The binder covers a patch of helix and neighbouring loops on the MGS-like domain of the carbamoyl phosphate synthase large chain from Saccharolobus islandicus. This surface mixes acidic residues and lysines with aliphatic side chains and exposed backbone. All structures and binding outcomes described here are computer predictions, not measurements.

Target sequence: NRIPNKNGIALVYGDKNLDYLKDTAVNLVKFGLTVYSISELPLQGIETIDKTKAEELVRAKKVEIVVTDGYLKKFDYNIRRTAVDYNIPVILNGRLGYEVSKAFLDYDSLTFFEISEYGGGI

Starting antibody Fv: VH: QVQLQESGPGLVKPSQTLSLTCSFSGFSLSTSDIALGWIRQPSGKGLEWLAHISSSGSTYYNPSLKSRLTISKDTSKNQVSLKITSVTAADTAVYFCARLYEYYKIIDSWGQGTLVTVSS VL: DIQMTQSTSSLSASVGDRVTITCRASQSVSYDLNWYQQKPGKAVKLLIYWRRRLQSGVPSRFSGSGSGTDYTLTISSLQQEDFATYFCQQENSYPATFGQGTKLEIK

The two are predicted to dock like this:
């Protein structure tokens, strides 16, 4: 189960390739995930949370994917390490994150994992 | 409460320039994904997107009309304006101001529209 | 430009009917397909965005579906206030374009 329901979370954050990160976040919202960031992404509907809260969500196995670009390894290390340990996809390139998020939308057009109209709205 | 109000001349003679103003309230045009734009509807016909201007000041125009359109904003007055040059009877329509989210690609709020008639 | 075609310009129905309005794009528009409701003298209202999401305040009897080039708006049990003109719109490719509208009338 790649994207199980609207309770699923994506983390999208970073300070490089911001347009790709924003496009990624938009696609993941369209797919039906709740998207949080630990950095500022200037988009409606994307909540910024602190690093400790993000780590807690990953440890609780609520996070389905992590996408980041440009962050220092040490700042978000615990997030990335815990995600890898739980076999959560971690993408370190904003452009690749965008392409993966597009693939999720294409897959959703053929699948029963559609999310109701309120799952990440604007 | 988001509000959009169009203001226009009502009647314009052929070959003149049509000027429209949209006054808005209840939000700021400083959020990076919000834009304001113009859509028109000739009597009994469909909707045609004309132009929009982003919070950054970037402008986007319908290619079929681009040479005749100018969109601008005045953030101090909470206004967005559209000019259409060299009007003809084909430009007779109800003109709507609309708010859109550029990254989300939706139009979430529309004004009530203002009728502009091009007649000699 | 992507052409949006609503093959039915006018549709008659009664209160309580299930109504389906169709929209076809000249090429795929993916998730960037929206539906709007227009009543005379009133502001146009967003109903459905990203092909199937209900805008806040829109009754659950409205639903959207489709993919690729073919999309539908469904009203599961028509109410008196639903008689209006409905437009589909794509923003997948520049410029954004609209269908010509389907007017829903009382039978």

Numbering runs sequentially along each chain rather than following an antibody scheme. Binder residues are marked VH or VL, and unmarked residues belong to the target. At the start, VH covers helical Asp19, Lys22, Asp23 and Val26 and the loop from Pro42 to Gln44, while VL covers Val29, Lys30, Leu105 and Asp108. Each step is made on, and compared with, the baseline, meaning the best design so far.

## Step 1: VH 36, 56 and 103

VH L36V in CDR-H1, VH S56D in CDR-H2 and VH Y103R in CDR-H3 are together predicted to improve binding, and they enter the baseline. VH Tyr103 hydrogen-bonds to Asp19 and rests against Lys22, Asp23 and Leu43. The arginine instead forms salt bridges with Asp19 and Asp23 while lying against Lys22, Val26 and Leu43. Nearby, VH Tyr104 gains contact with Val29, and VH Asp33 loses its hydrogen bond to the Gln44 backbone.

Pairing with the aspartates plausibly outweighs the like charge of Lys22. The other substituted positions make no lasting target contact, although this step cannot exclude a contribution from them.

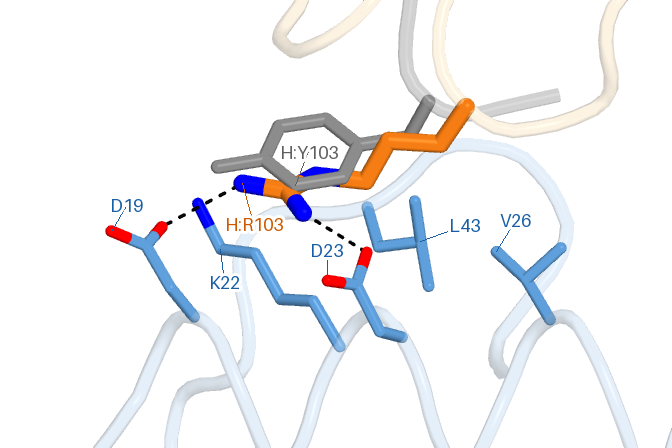
VH Y103R is shown with the old side chain in gray, the new one in orange, and target Asp19, Lys22, Asp23, Val26 and Leu43 in blue. Dashes in these pictures mark polar contacts in a single prediction; only those that persist from model to model count as bonds in the text.

## Step 2: VL 30 and 31

The CDR-L1 substitutions VL S30G and VL Y31V are predicted to improve binding slightly and are carried forward. VL Tyr31 contacts Lys30 and Leu105 and hydrogen-bonds to Asp108, whereas valine keeps only the Leu105 contact. VL position 30 stays off the target. VL Ser67 now meets Ser109, and VH Arg103 leaves Leu43. A small nonpolar side chain appears sufficient beside Leu105, but the contacts do not clearly explain the gain.

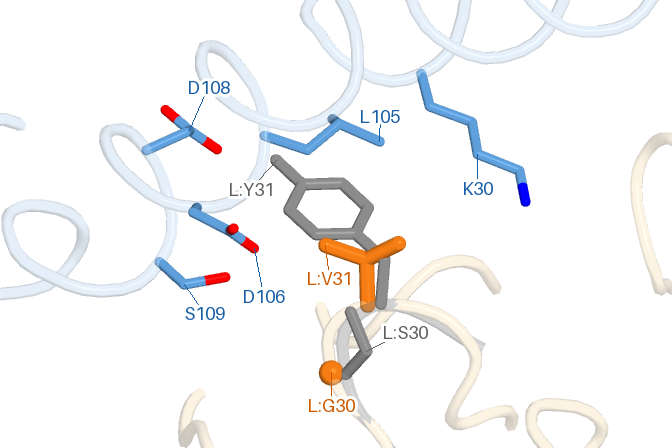
VL Y31V and VL S30G are shown with target Lys30, Leu105, Asp106, Asp108 and Ser109.

## Step 3: VH 107

On its own, VH I107L in CDR-H3 is predicted to impair binding, so the baseline stands. Neither isomer has a steady contact with the target, yet the binder shifts. VH Ser32 loses its contact and backbone hydrogen bond with Pro42, and VH Arg103 gains a hydrogen bond to the Asp19 backbone. VH Asp33 leaves Leu43 and pairs with Lys22, but also nears the like charge of Asp19. The effect is probably indirect, with altered branching changing how the loops sit.

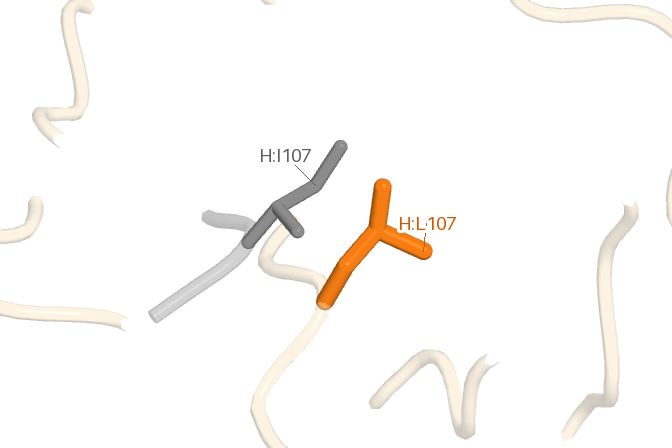
VH I107L is shown, with no target residue close enough to draw.

## Step 4: VH 101, VL 49 and 92

Combining VH Y101L in CDR-H3, VL Y49V in the framework and VL N92D in CDR-L3 leaves predicted binding about the same, and the set is not kept. VH Leu101 lies against Gln44 as the tyrosine does and also reaches Ile122, suggesting that the ring is dispensable. The VL positions do not engage the target. VH Ser32 and VH Asp33 gain polar contacts with Lys22, and VH Arg103 regains Leu43, but the Pro42 hydrogen bond and the VL Ser67 contact with Ser109 disappear.

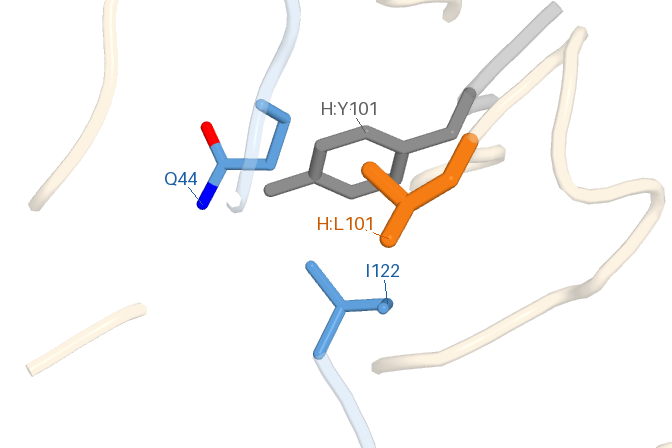
VH Y101L is shown with target Gln44 and Ile122.

## Step 5: VH 101 and 107, VL 49 and 96

With VH Y101L, VH I107L, VL Y49V and the CDR-L3 substitution VL A96W, predicted binding is essentially unchanged, and the baseline stays. Among these positions only VH 101 contacts the target, at Gln44 both before and after. VH Ser32 and VH Asp33 again engage Lys22 but lose packing against Pro42 and Leu43, respectively, and VH Arg103 trades packing at Val26 for Asp19. These gains and losses may cancel.

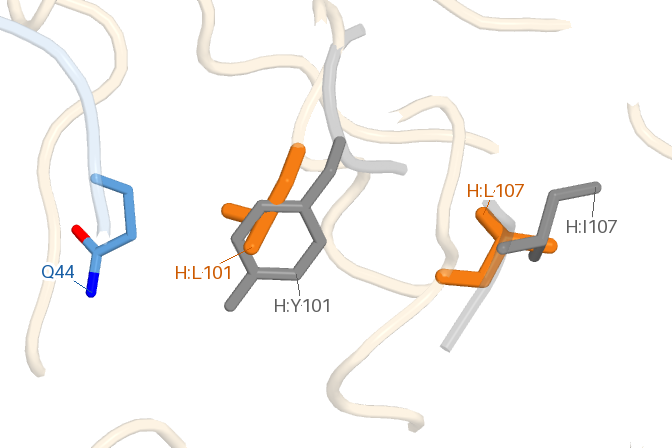
VH Y101L and VH I107L are shown with target Gln44.

## Step 6: VH 103

VH R103W is predicted to impair binding greatly and is discarded. Tryptophan lies against Lys22, Asp23 and Leu43 but cannot replace the salt bridges to Asp19 and Asp23. CDR-H1 also exchanges contacts at Pro42 and Leu43 for contacts at Gln44. As the only substitution, this one accounts for the loss, and it suggests that a large aromatic surface is a poor replacement for positive charge here.

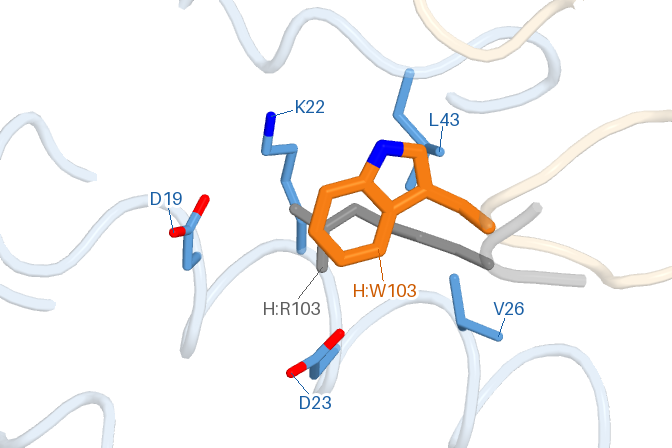
VH R103W is shown with target Asp19, Lys22, Asp23, Val26 and Leu43.

## Step 7: VH 103 and 105

The CDR-H3 pair VH R103G and VH K105Y is predicted to impair binding severely and is not retained. In the baseline, VH Arg103 bridges Asp19 and Asp23, while VH Lys105 only grazes Lys30. The variant cannot be placed reliably on the target, so its contacts are unknown. Glycine removes the charged side chain and may loosen the loop, though the tyrosine could also contribute.

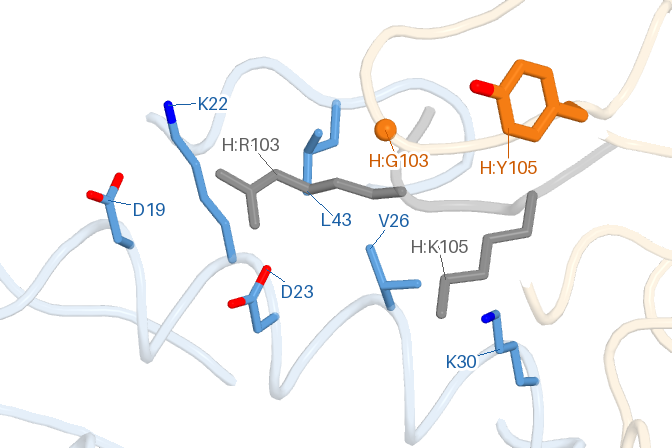
VH R103G and VH K105Y are shown with target Asp19, Lys22, Asp23, Val26, Lys30 and Leu43.

## Step 8: VH 31, 33 and 103, VL 50

Together, VH T31S and VH D33F in CDR-H1, VH R103W, and VL W50E in CDR-L2 are predicted to impair binding greatly, and none is kept. No dependable arrangement of the complex emerges. In the baseline, VH Thr31 brushes Gln44, VH Asp33 contacts Leu43, and VL Trp50 covers Val29 and Lys30. Step 6 suggests that replacing the arginine could suffice for the loss, so the other substitutions cannot be judged separately.

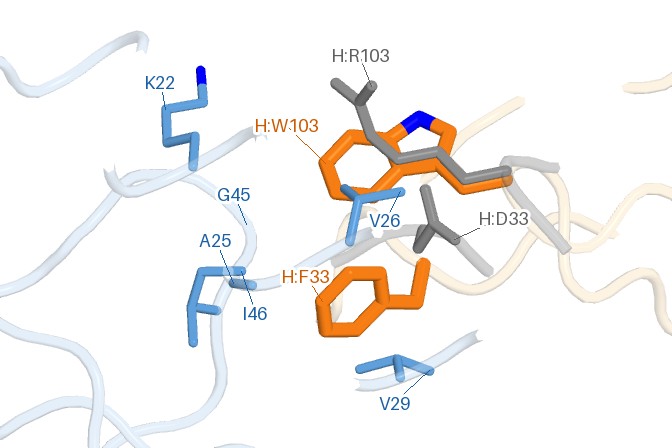
VH R103W and VH D33F are shown, with the old binder laid onto the new pose, beside target Lys22, Ala25, Val26, Val29, Gly45 and Ile46.

## Step 9: VH 103 and VL 53

VH R103H with VL R53V in CDR-L2 is predicted to impair binding sharply, leaving the baseline in place. Histidine, shorter than arginine and mostly neutral, contacts Val26 and Leu43 without pairing with the aspartates. VL Val53 loses the arginine's hydrogen bond to the Val29 backbone and only skims Pro4. VH Tyr101 gains contacts with Arg2, which also lies near the like charge of VH Arg99. The loss of either binder arginine may contribute.

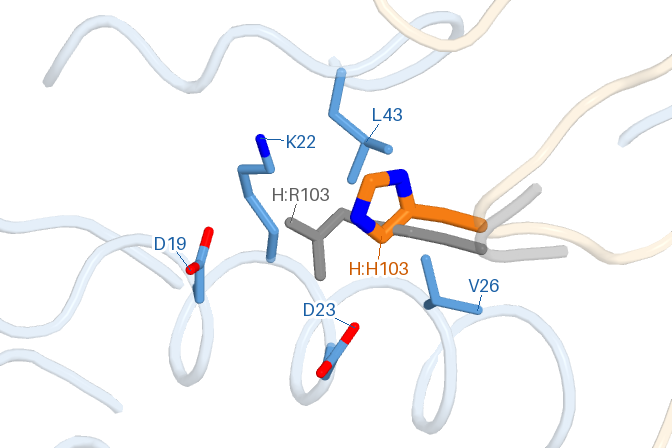
VH R103H is shown with target Asp19, Lys22, Asp23, Val26 and Leu43.

## Step 10: VH 101, VL 49, 91 and 92

VH Y101L, VL Y49V, VL E91M and VL N92D are jointly predicted to improve binding slightly, and all join the baseline. VH Leu101 preserves the Gln44 contact. As in step 4, VH Ser32 hydrogen-bonds to Lys22, VH Asp33 forms a salt bridge with it, VH Arg103 regains Leu43, and VL Ser67 leaves Ser109.

The only sequence difference from step 4 is VL E91M in CDR-L3, which therefore appears to supply the small gain in this context. Neither glutamate nor methionine holds a target contact in this comparison, so the mechanism is unclear.

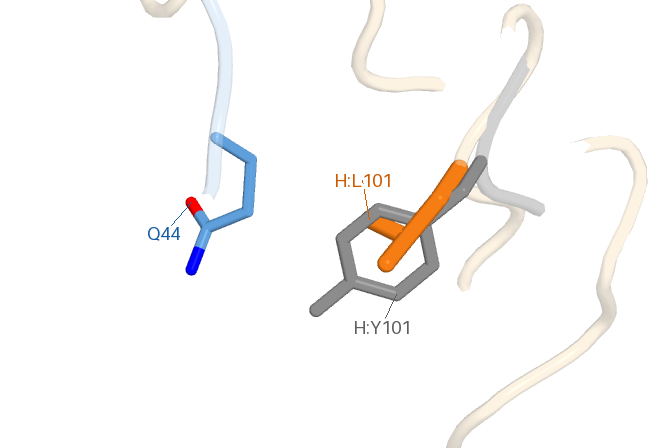
VH Y101L is shown with target Gln44.

## Step 11: VH 32, VL 50 and 51

Introducing VH S32W in CDR-H1 with VL W50S and VL R51H in CDR-L2 is predicted to impair binding greatly, and the set is dropped. VH Trp32 rests on Pro42 and Gln44 in place of the serine's hydrogen bond to Lys22. VL Ser50 retains Lys30 but loses Val29, and VL His51 gives up the arginine's contacts with Ser109 for a marginal one with Phe112.

VL Arg53 also loses its bond to the Val29 backbone. New contacts elsewhere, including a backbone hydrogen bond from VH Tyr104 to Lys30, apparently do not compensate. Disruption around Val29 is a plausible cause, but no substitution is isolated.

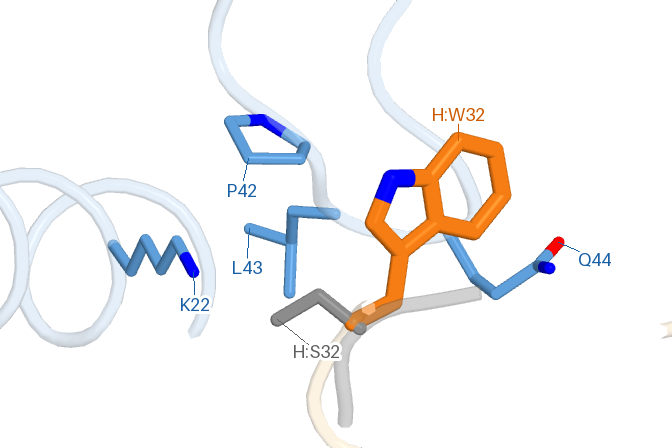
VH S32W is shown with target Lys22, Pro42, Leu43 and Gln44.

## Step 12: VH 107

Applied to the current baseline, VH I107L is predicted to improve binding and is adopted. The binder shifts, but the residue still makes no stable target contact, and no change in contacts explains the gain. The same substitution is unfavourable in step 3, so its effect depends on the substitutions added in step 10, perhaps through packing within the Fv.

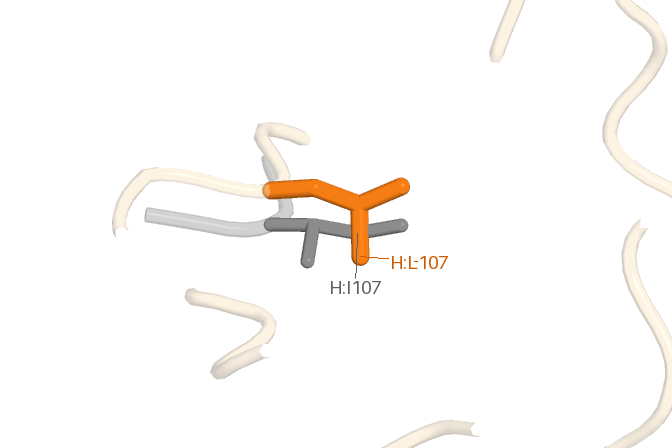
VH I107L is shown without target residues, as none is near enough to draw.

## Step 13: VH 103

The charge reversal VH R103D is predicted to impair binding severely and is rejected. Aspartate forms a salt bridge with Lys22 and still touches Leu43, but it loses the pairing with Asp19 and Asp23 and places negative charge beside Asp23. The binder moves, separating VH Asp33 from Lys22, VH Leu101 from Gln44 and VL Val31 from Leu105. The target's aspartates, rather than its lysine, seem to set the charge preference of this site.

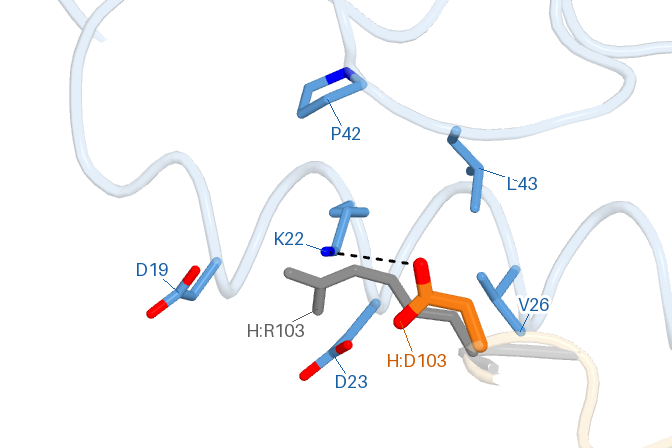
VH R103D is shown with target Asp19, Lys22, Asp23, Val26, Pro42 and Leu43.

## Step 14: VH 34, 99, 103 and 105

VH I34Q in CDR-H1, combined with VH R99Q, VH R103I and VH K105H in CDR-H3, is predicted to impair binding greatly, so the baseline holds. In a shifted complex, marginal contacts become hydrogen bonds from VH Gln34 to Gln44 and from VH His105 to Lys30, while VH position 99 loses its slight contact with Gln44. VH Ile103 lies against Val26 and Leu43 but cannot pair with the aspartates, and VH Asp33 loses its bridge to Lys22. The new hydrogen bonds apparently cannot make up for the missing salt bridges.

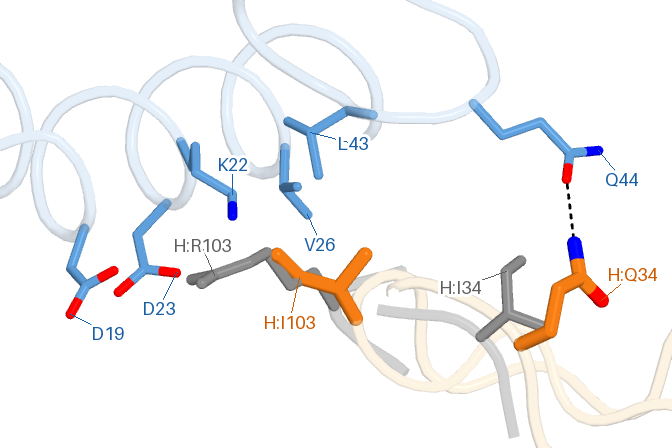
VH R103I and VH I34Q are shown with target Asp19, Lys22, Asp23, Val26, Leu43 and Gln44.

## Step 15: VH 101 and 103, VL 31 and 91

Restoring starting residues through VH L101Y, VH R103Y, VL V31Y and VL M91E is predicted to impair binding greatly, and the reversions are not kept. The binder shifts, with VH Tyr101 still on Gln44. VL Tyr31 adds hydrogen bonds to Lys6 and Asp108, and VL Glu91 now pairs with Lys30. However, VH Tyr103 offers a hydrogen bond to Asp19 in place of the arginine's salt bridges, and VH Asp33 no longer pairs with Lys22. These losses probably outweigh the VL gains, although the substitutions are not separated.

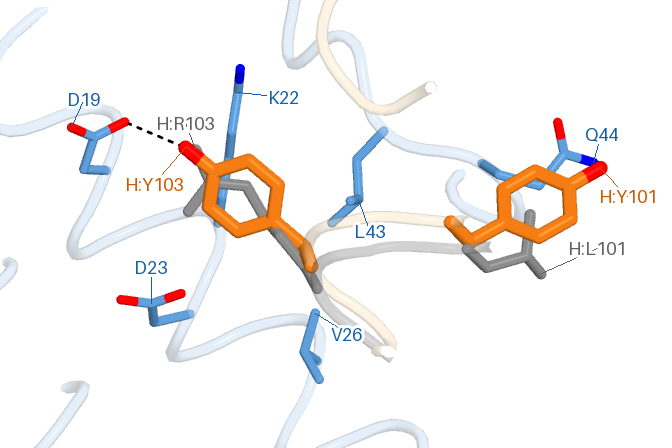
VH R103Y and VH L101Y are shown with target Asp19, Lys22, Asp23, Val26, Leu43 and Gln44.

## The resulting design

The best design is the baseline from step 12, which has a confidently modelled interface and is predicted to bind far better than the starting Fv. It carries L36V, S56D, Y101L, Y103R and I107L in VH, and S30G, Y31V, Y49V, E91M and N92D in VL.

Final sequence: VH: QVQLQESGPGLVKPSQTLSLTCSFSGFSLSTSDIAVGWIRQPSGKGLEWLAHISSDGSTYYNPSLKSRLTISKDTSKNQVSLKITSVTAADTAVYFCARLLERYKILDSWGQGTLVTVSS VL: DIQMTQSTSSLSASVGDRVTITCRASQSVGVDLNWYQQKPGKAVKLLIVWRRRLQSGVPSRFSGSGSGTDYTLTISSLQQEDFATYFCQQMDSYPATFGQGTKLEIK

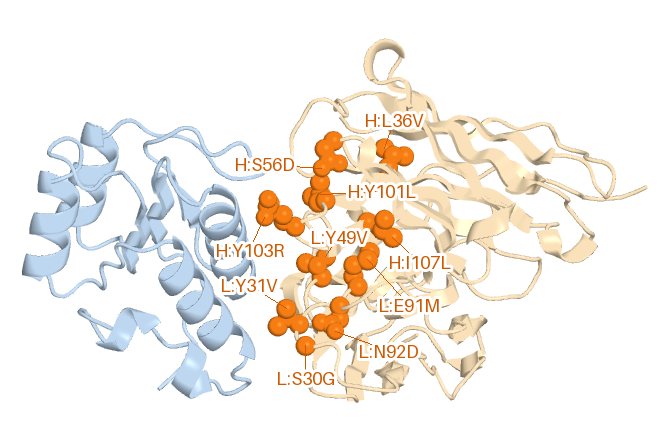
The whole final complex is shown with the target in pale blue, the binder in pale orange and side chains that differ from the start as orange spheres.

## What the target wants from a binder

The predictions most clearly favor arginine at VH 103, where a long, positive side chain reaches Asp19 and Asp23 while lying against Lys22, Val26 and Leu43. Around it, the favored design has acidic VH Asp33 opposite Lys22 and VH Leu101 against Gln44, where tyrosine also fits. Aromatic VH Tyr104 covers Val26, Val29 and Leu43 and hydrogen-bonds to the Gln44 backbone.

Across the rest of the patch, small nonpolar VL Val31 meets Leu105, acidic VL Asp32 pairs with Lys30, and aromatic VL Trp50 covers Val29 and Lys30. VL Arg51 pairs with Asp108, and VL Arg53 bonds to the Val29 backbone. Support for these surrounding residues is weaker, because VH Tyr104 and VL Asp32 are never varied and the others change only in combinations.

The predictions disfavor aromatic, aliphatic, acidic or glycine replacements at VH 103, even when hydrogen bonds appear elsewhere, as well as the combination of a bulky VH 32 with smaller residues at VL 50 and 51. They favor leucine at VH 107 only in the later background, so positions outside the contact surface are best judged in the sequence that will carry them.